The target was the fucose operon FucU protein from Pseudomonadota.

Target sequence: MLRNIDPLLGPELLSVLRAMGHGEDIAIVDRNYPAMSAGPQLIRQDAADGPRVLDAILSVLPLDKGAQTVTRMEVRDKPAEILPVMSDFISVAKAHAPHLEVDSLPPTEFKERASKAVAIVVTGETRVYGNMLIRKGTLPV

Starting nanobody, numbered sequentially: QLQLVESGGGLVQAGGSMRLSCAASRNSDINFMGWHRQAPGKQRELVAKIFYDYISYADSVKGRFTISRDNTKNTVYLQMNSLKVEDTAVYYCAASETGSENFYWGQGTQVTVSS

Predicted structure:
């Protein structure tokens, strides 16, 4: 345990978050997401749901500016539909960045972008479409 | 519409203490309650929050501020001790309901810390 660090931020996840550069992505996905074959380093957080893992990550990770900084997976063929899991993710993102607009990608485009992330965090989230992409920003000098 | 009513702000001398309260207008399934602040010329920033069972604080207030919640009254409190001039800001209560797209803000309460 570290002072002032969310206990969900284990050594593997902290190492990735610390090493990420400006504009690089990390994905947070539900438990059914095809993470093993996606390509990036797989980090498991099986005991926590997606919004809880997002909250832990955003407690330390600065967000980029502009479009596609926090990106949800769209419901197939229904890009405007917001499921309860998505509402919970959006609330967490707005708590950390009140001026943020959460963007979206169709499932195929989401998976393509997630395949280029530095890591994929597989959560215990049971709700479908419980998937987010997060883009790291910078801290002021 | 969920409404958030803040109380407890005002003027306080540096080193002093102040307690803020925020009551939600209805008893609903609220998964987030917290406090943000906005100092003159700065963007609104998270100060303290309760998300589900998890409490966290901005680095600048750790050890000095304590957030707590009374679920029977849907009320969140911010106990602010060892106040500094740098804590001067408008403090906003914030909340969201489980499964809701809506993130609700209070009207804000001024906290002024004099040296």
């Amino acid at each position: 345990m570290l002072r002032n660090i969310d206990p969900l931020l284990g050594p593997e996840l902290l190492s990735v978050l610390r090493a990420m550069g400006h504009g690089e992505d990390i994905a947070i996905v539900d438990r059914n997401y095809p993470a093993m074959s996606a390509g990036p380093q797989l980090i498991r957080q099986d005991a926590a749901d997606g919004p809880r893992v997002l909250d832990a990550i955003l407690s330390v990770l600065p967000l980029d500016k502009g479009a596609q900084t926090v990106t949800r997976m769209e419901v197939r063929d229904k890009p405007a539909e917001i499921l309860p899991v998505m509402s919970d993710f959006i609330s967490v993102a707005k708590a950390h960045a009140p001026h943020l607009e959460v963007d979206s990608l169709p499932p195929t485009e989401f998976k393509e972008r997630a395949s280029k992330a530095v890591a994929i965090v597989v959560t215990g989230e049971t709700r479908v479409y419980g998937n987010m992409l997060i883009r790291k920003g910078t801290l002021p000098v | 519409q969920l409404q958030l009513v803040e109380s407890g702000g005002g003027l306080v001398q540096a080193g002093g203490s102040m307690r803020l309260s925020c009551a939600a207008s209805r008893n609903s399934d609220i998964n987030f309650m917290g406090w943000h602040r906005q100092a003159p010329g700065k963007q609104r920033e998270l100060v303290a929050k309760i998300f589900y069972d998890y409490i966290s604080y901005a680095d600048s207030v750790k050890g000095r501020f304590t957030i707590s919640r009374d679920n029977t009254k849907n009320t969140v409190y911010l106990q602010m001790n060892s106040l500094k001039v740098e804590d001067t800001a408008v403090y906003y209560c914030a909340a969201s309901e489980t499964g809701s797209e809506n993130f609700y803000w209070g009207q804000g309460t001024q906290v002024t810390v004099s040296s």

All structures and outcomes here were predicted by computation, and none was tested experimentally.

## Step 1: Asn31

With Asn31 to Tyr in CDR1, the binder was predicted to associate far less readily than the starting design. Asn31 had formed a hydrogen bond with target Asp88, whereas the variant could not be placed reliably. The ring was probably too bulky for a site suited to a small amide.

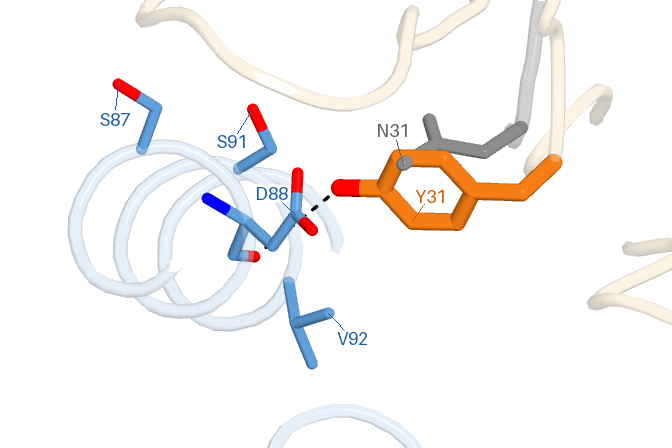
Asn31 to Tyr, with the old side chain gray, the new one orange, and target Ser87, Asp88, Ser91 and Val92 blue. Dashes in these pictures mark polar contacts in a single prediction; the text follows the consensus of the predictions, so the two can differ.

## Step 2: Phe32 and Gly99

Modeling suggested that Phe32 to Lys in CDR1, together with Gly99 to Thr in CDR3, greatly loosened binding. Phe32 had rested on target Ala95, and the Gly99 backbone had hydrogen-bonded to target Ser87 and Asp88. No dependable binding mode emerged. Either a charge on a nonpolar patch or a crowded loop could have been responsible.

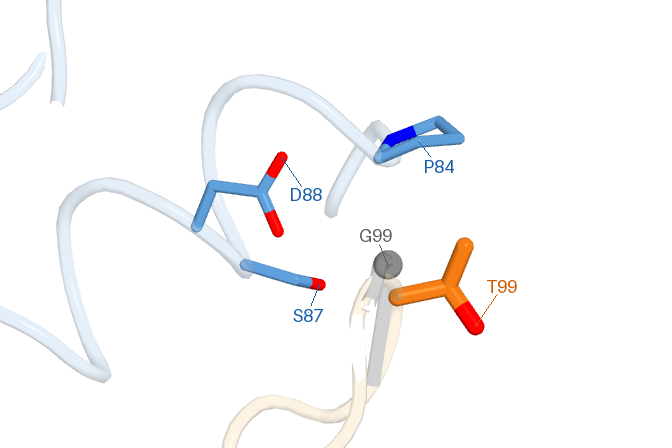
Gly99 to Thr, superimposed beside target Pro84, Ser87 and Asp88.

## Step 3: Tyr54

For Tyr54 to Ala in CDR2, predicted affinity stayed about the same, and the edit was not kept. The ring had lain against target Arg52, which alanine only grazed. Binder Asp53 gained a salt bridge to that arginine, while binder Phe103 lost contact with target Lys94.

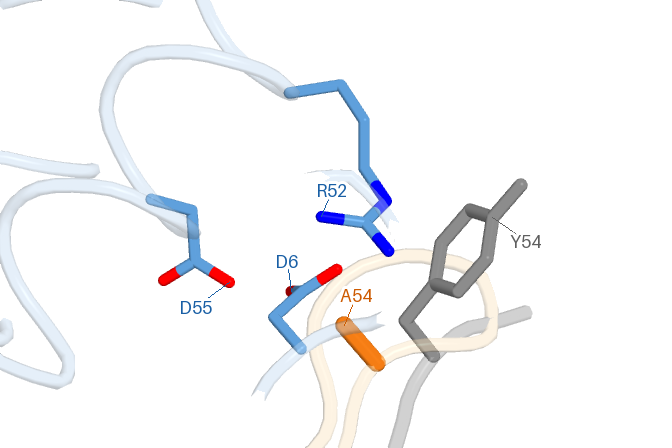
Tyr54 to Ala, with target Asp6, Arg52 and Asp55.

## Step 4: Lys49 and Gly99

Grafting Lys49 to Tyr in CDR2 and Gly99 to Ser onto the working design left its predicted grip essentially unchanged. A hydrogen bond replaced the lysine's salt bridge to target Asp55, and Ser99 kept the backbone bond to target Ser87 but not Asp88. New contacts, including binder Thr98 against target Pro84, may have offset the losses. Neither edit was retained.

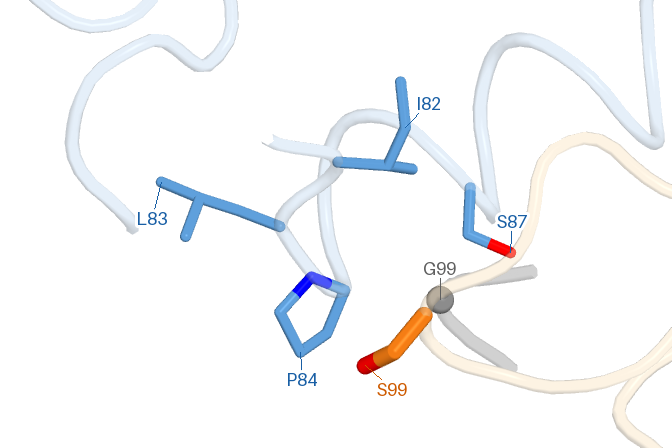
Gly99 to Ser, superimposed beside target Ile82, Leu83, Pro84 and Ser87.

## Step 5: Tyr54

With Tyr54 to Ser, the binder's modeled hold loosened. Serine traded packing against target Arg52 for hydrogen bonds to target Asp6 and Asp55, and binder Asp53 again paired with Arg52. Since alanine had been tolerated, these contacts did not explain the decline. The starting sequence remained the working design.

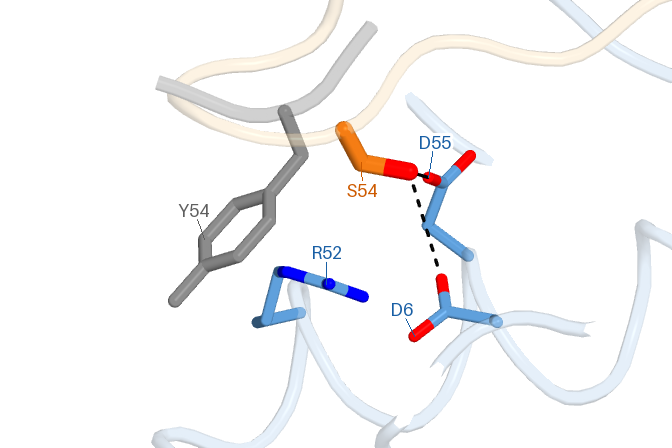
Tyr54 to Ser, with target Asp6, Arg52 and Asp55.

## Step 6: Thr98

The variant carrying Thr98 to Val in CDR3 was predicted to associate far more readily, and it became the working design. Threonine had only brushed target Asp88, whereas valine settled against target Pro84. Binder Tyr54 also gained a hydrogen bond to target Arg52. Exchanging a hydroxyl for a methyl preserved the branched shape and presumably offered a better partner for the nonpolar proline ring.

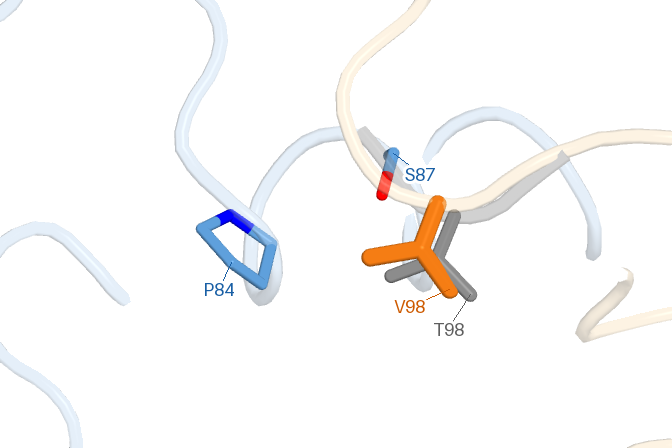
Thr98 to Val, superimposed beside target Pro84 and Ser87.

## Step 7: Phe103

The modeled complex suggested that Phe103 to Asp in CDR3 sharply loosened binding. Phenylalanine had covered target Lys94 and Ala95, but aspartate scarcely reached target Lys94 and Pro98. Despite the lysine's positive charge, this patch appeared to favor a broad nonpolar face over a short carboxylate.

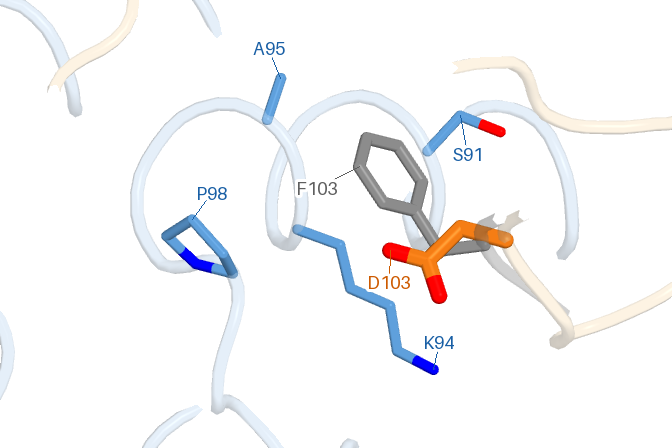
Phe103 to Asp, with target Ser91, Lys94, Ala95 and Pro98.

## Step 8: Asn31

When Asn31 to Tyr was made in the design carrying Val98, predicted affinity fell steeply. Asparagine had by then hydrogen-bonded to both Asp88 and Ser91 of the target, and the tyrosine variant again found no convincing placement. This supported the inference that the site needed a compact polar group.

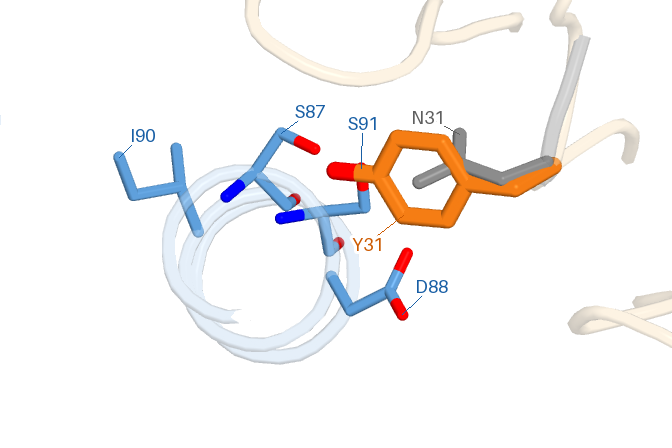
Asn31 to Tyr, superimposed beside target Ser87, Asp88, Ile90 and Ser91.

## Step 9: Tyr52

Introducing Tyr52 to Phe into CDR2 greatly loosened the working design's predicted grip. The ring still lay against target Asp88, but its hydrogen bond to that residue disappeared with the hydroxyl. New backbone bonds from binder Glu97 and Ser100 to target Ser87 did not compensate. A carboxylate left covered without its donor was probably costly.

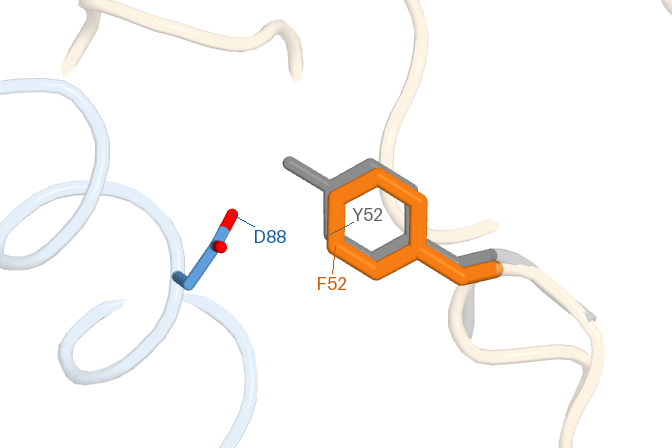
Tyr52 to Phe, with target Asp88.

## Step 10: Tyr54

With Tyr54 to Trp, the binder's computed hold was about the same, and tyrosine stayed. The indole spread across target Pro51, Arg52 and Asp55 but gave up the hydrogen bond to Arg52. Wider contact brought no evident benefit here.

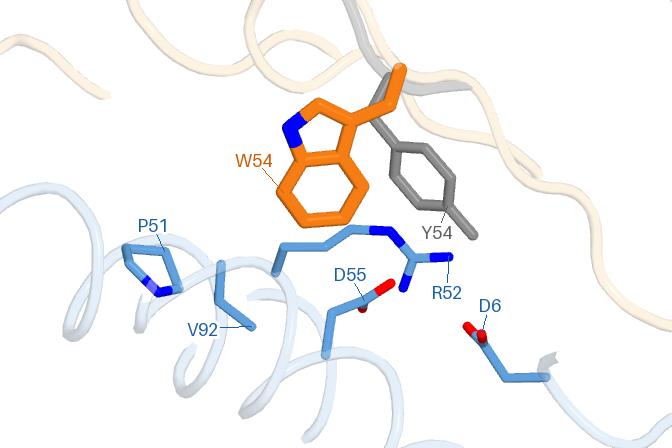
Tyr54 to Trp, with target Asp6, Pro51, Arg52, Asp55 and Val92.

## Step 11: Phe32

The Phe32 to Leu variant was expected to associate more readily than the working design, and the edit was carried forward alongside Val98. Leucine preserved the contact with target Ala95 and added one with target Ser91, a helical turn away. A flexible aliphatic side chain may have followed the helix surface more closely than a flat ring.

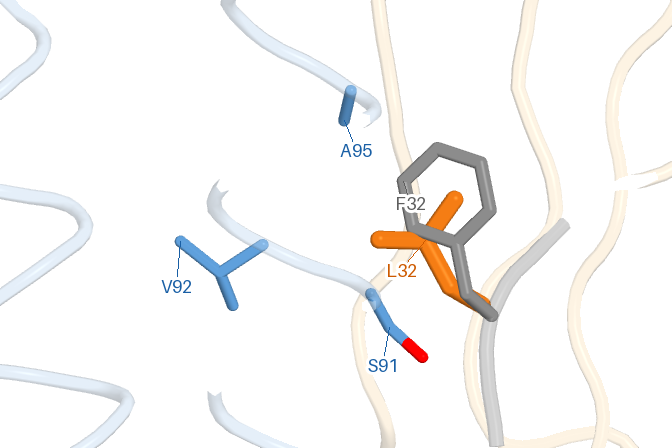
Phe32 to Leu, with target Ser91, Val92 and Ala95.

## Step 12: Tyr54

Modeling suggested that Tyr54 to Lys made little difference to binding, and it was set aside. Tyrosine had hydrogen-bonded to target Asp6 and Arg52 and leaned on the latter, whereas lysine found no lasting partner. Those interactions apparently contributed little net energy.

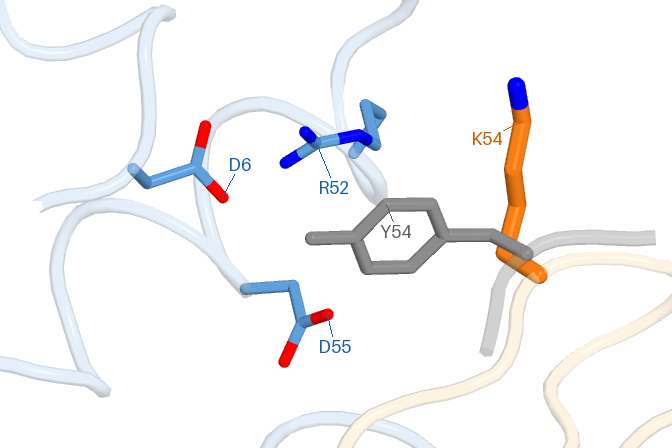
Tyr54 to Lys, with target Asp6, Arg52 and Asp55.

## Step 13: Phe103

For Phe103 to Trp, predicted affinity stayed roughly level, so phenylalanine remained. Both rings lay over target Lys94 and Ala95, and binder Lys49 now touched Ala95 as well. Taken with the aspartate result, this suggested that an aromatic face mattered more than its exact size.

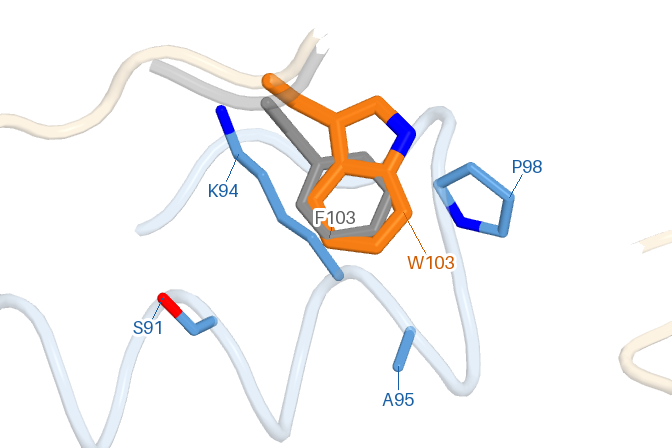
Phe103 to Trp, with target Ser91, Lys94, Ala95 and Pro98.

## Step 14: Tyr54

Grafting Tyr54 to Val onto the working design loosened its predicted grip. Valine still met target Arg52 but lacked the hydrogen bonds to it and to target Asp6. Lysine had shed the same bonds without penalty, so the contacts left this result unexplained.

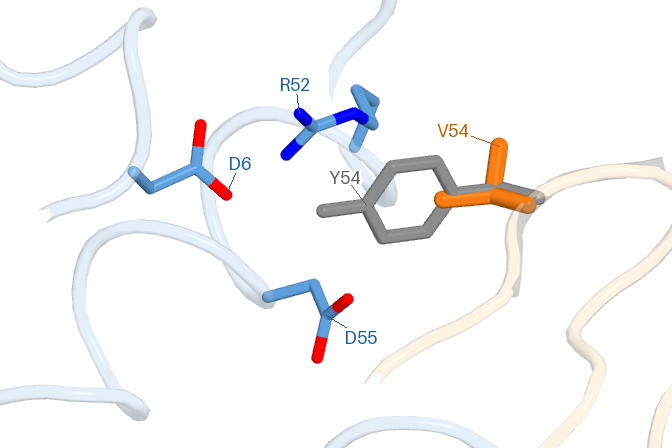
Tyr54 to Val, with target Asp6, Arg52 and Asp55.

## Step 15: Phe51 and Ser96

With Phe51 to Asp in CDR2 and Ser96 to His in CDR3, the modeled hold loosened drastically. Phe51 had nestled against target Pro51, Asp88 and Val92, and Ser96 had hydrogen-bonded to target Ser91. The variant had no trustworthy placement. A carboxylate beside Asp88 and nonpolar side chains was plausibly unfavorable, although the bulkier histidine could also have been responsible.

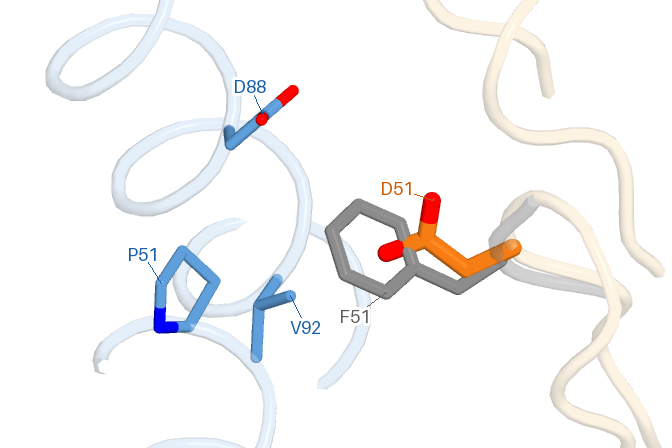
Phe51 to Asp, superimposed beside target Pro51, Asp88 and Val92.

## Step 16: Ser96 and Ser100

A variant combining Ser96 to Gly and Ser100 to Thr, both in CDR3, was predicted to associate more readily, and both edits entered the working design. Glycine gave up the hydrogen bond to target Ser91, while threonine, like the serine before it, only skimmed target Ile82 and Ser87. Elsewhere, binder Asn31 gained a hydrogen bond to the target's Ser87 backbone, and binder Phe103 reached Ser91. The loop may have let its neighbors seat better, but neither edit could be credited alone.

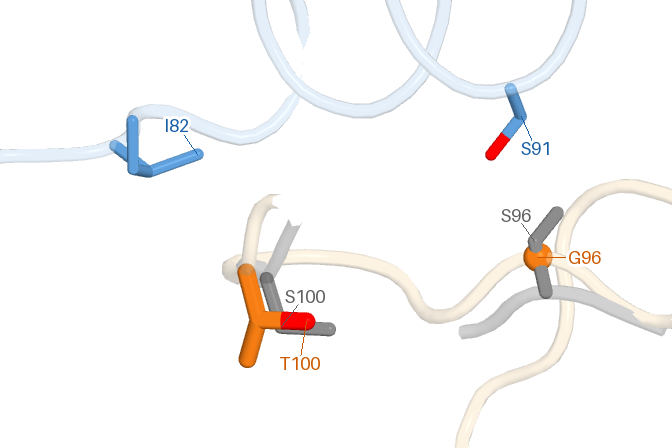
Ser96 to Gly and Ser100 to Thr, with target Ile82 and Ser91.

## Step 17: Tyr54

The modeled complex suggested that Tyr54 to Lys, in this new background, left binding about the same, and it was not kept. Lysine replaced the tyrosine's hydrogen bonds with salt bridges to target Asp6 and Asp55, but it also lay against the positively charged target Arg52. Attraction and repulsion may have roughly canceled.

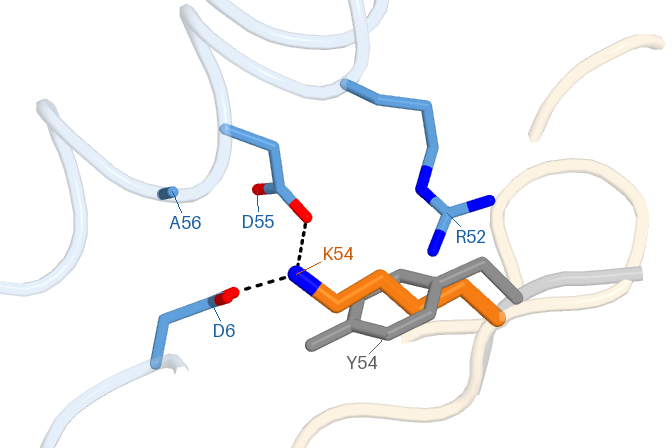
Tyr54 to Lys, with target Asp6, Arg52, Asp55 and Ala56.

## The resulting design

The best design combined Phe32 to Leu, Ser96 to Gly, Thr98 to Val and Ser100 to Thr. It was predicted to bind far better than the starting nanobody, with a confidently modeled interface.

Final sequence: QLQLVESGGGLVQAGGSMRLSCAASRNSDINLMGWHRQAPGKQRELVAKIFYDYISYADSVKGRFTISRDNTKNTVYLQMNSLKVEDTAVYYCAAGEVGTENFYWGQGTQVTVSS

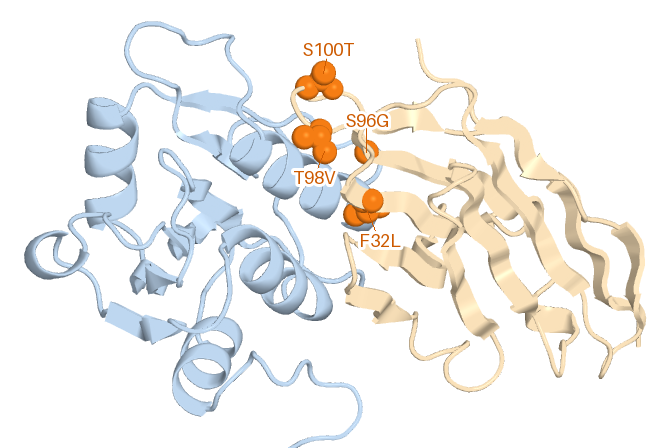
The final complex, with the target pale blue, the binder pale orange and the side chains that differ from the start as orange spheres.

The predictions favored a binder that met the target's helical surface from Pro84 to Ala95 with nonpolar side chains while supplying hydrogen bonds to its Asp88. On the binder, the polar role fell to the compact amide of Asn31 and the hydroxyl of Tyr52. The preferred packing came from valine at 98 against target Pro84, leucine at 32 against target Ser91, Val92 and Ala95, and an aromatic ring at 103 over target Lys94 and Ala95. Binder Phe51, and Gly96 with Thr100, were supported only by paired edits. Position 54 accepted alanine, tryptophan and lysine, though none improved on tyrosine.

The predictions argued against a bulky ring at binder position 31, loss of the hydroxyl at 52, an acid at 103, and serine or valine at 54. Less certainly, because those edits never came alone, they also disfavored lysine at 32 and aspartate at 51.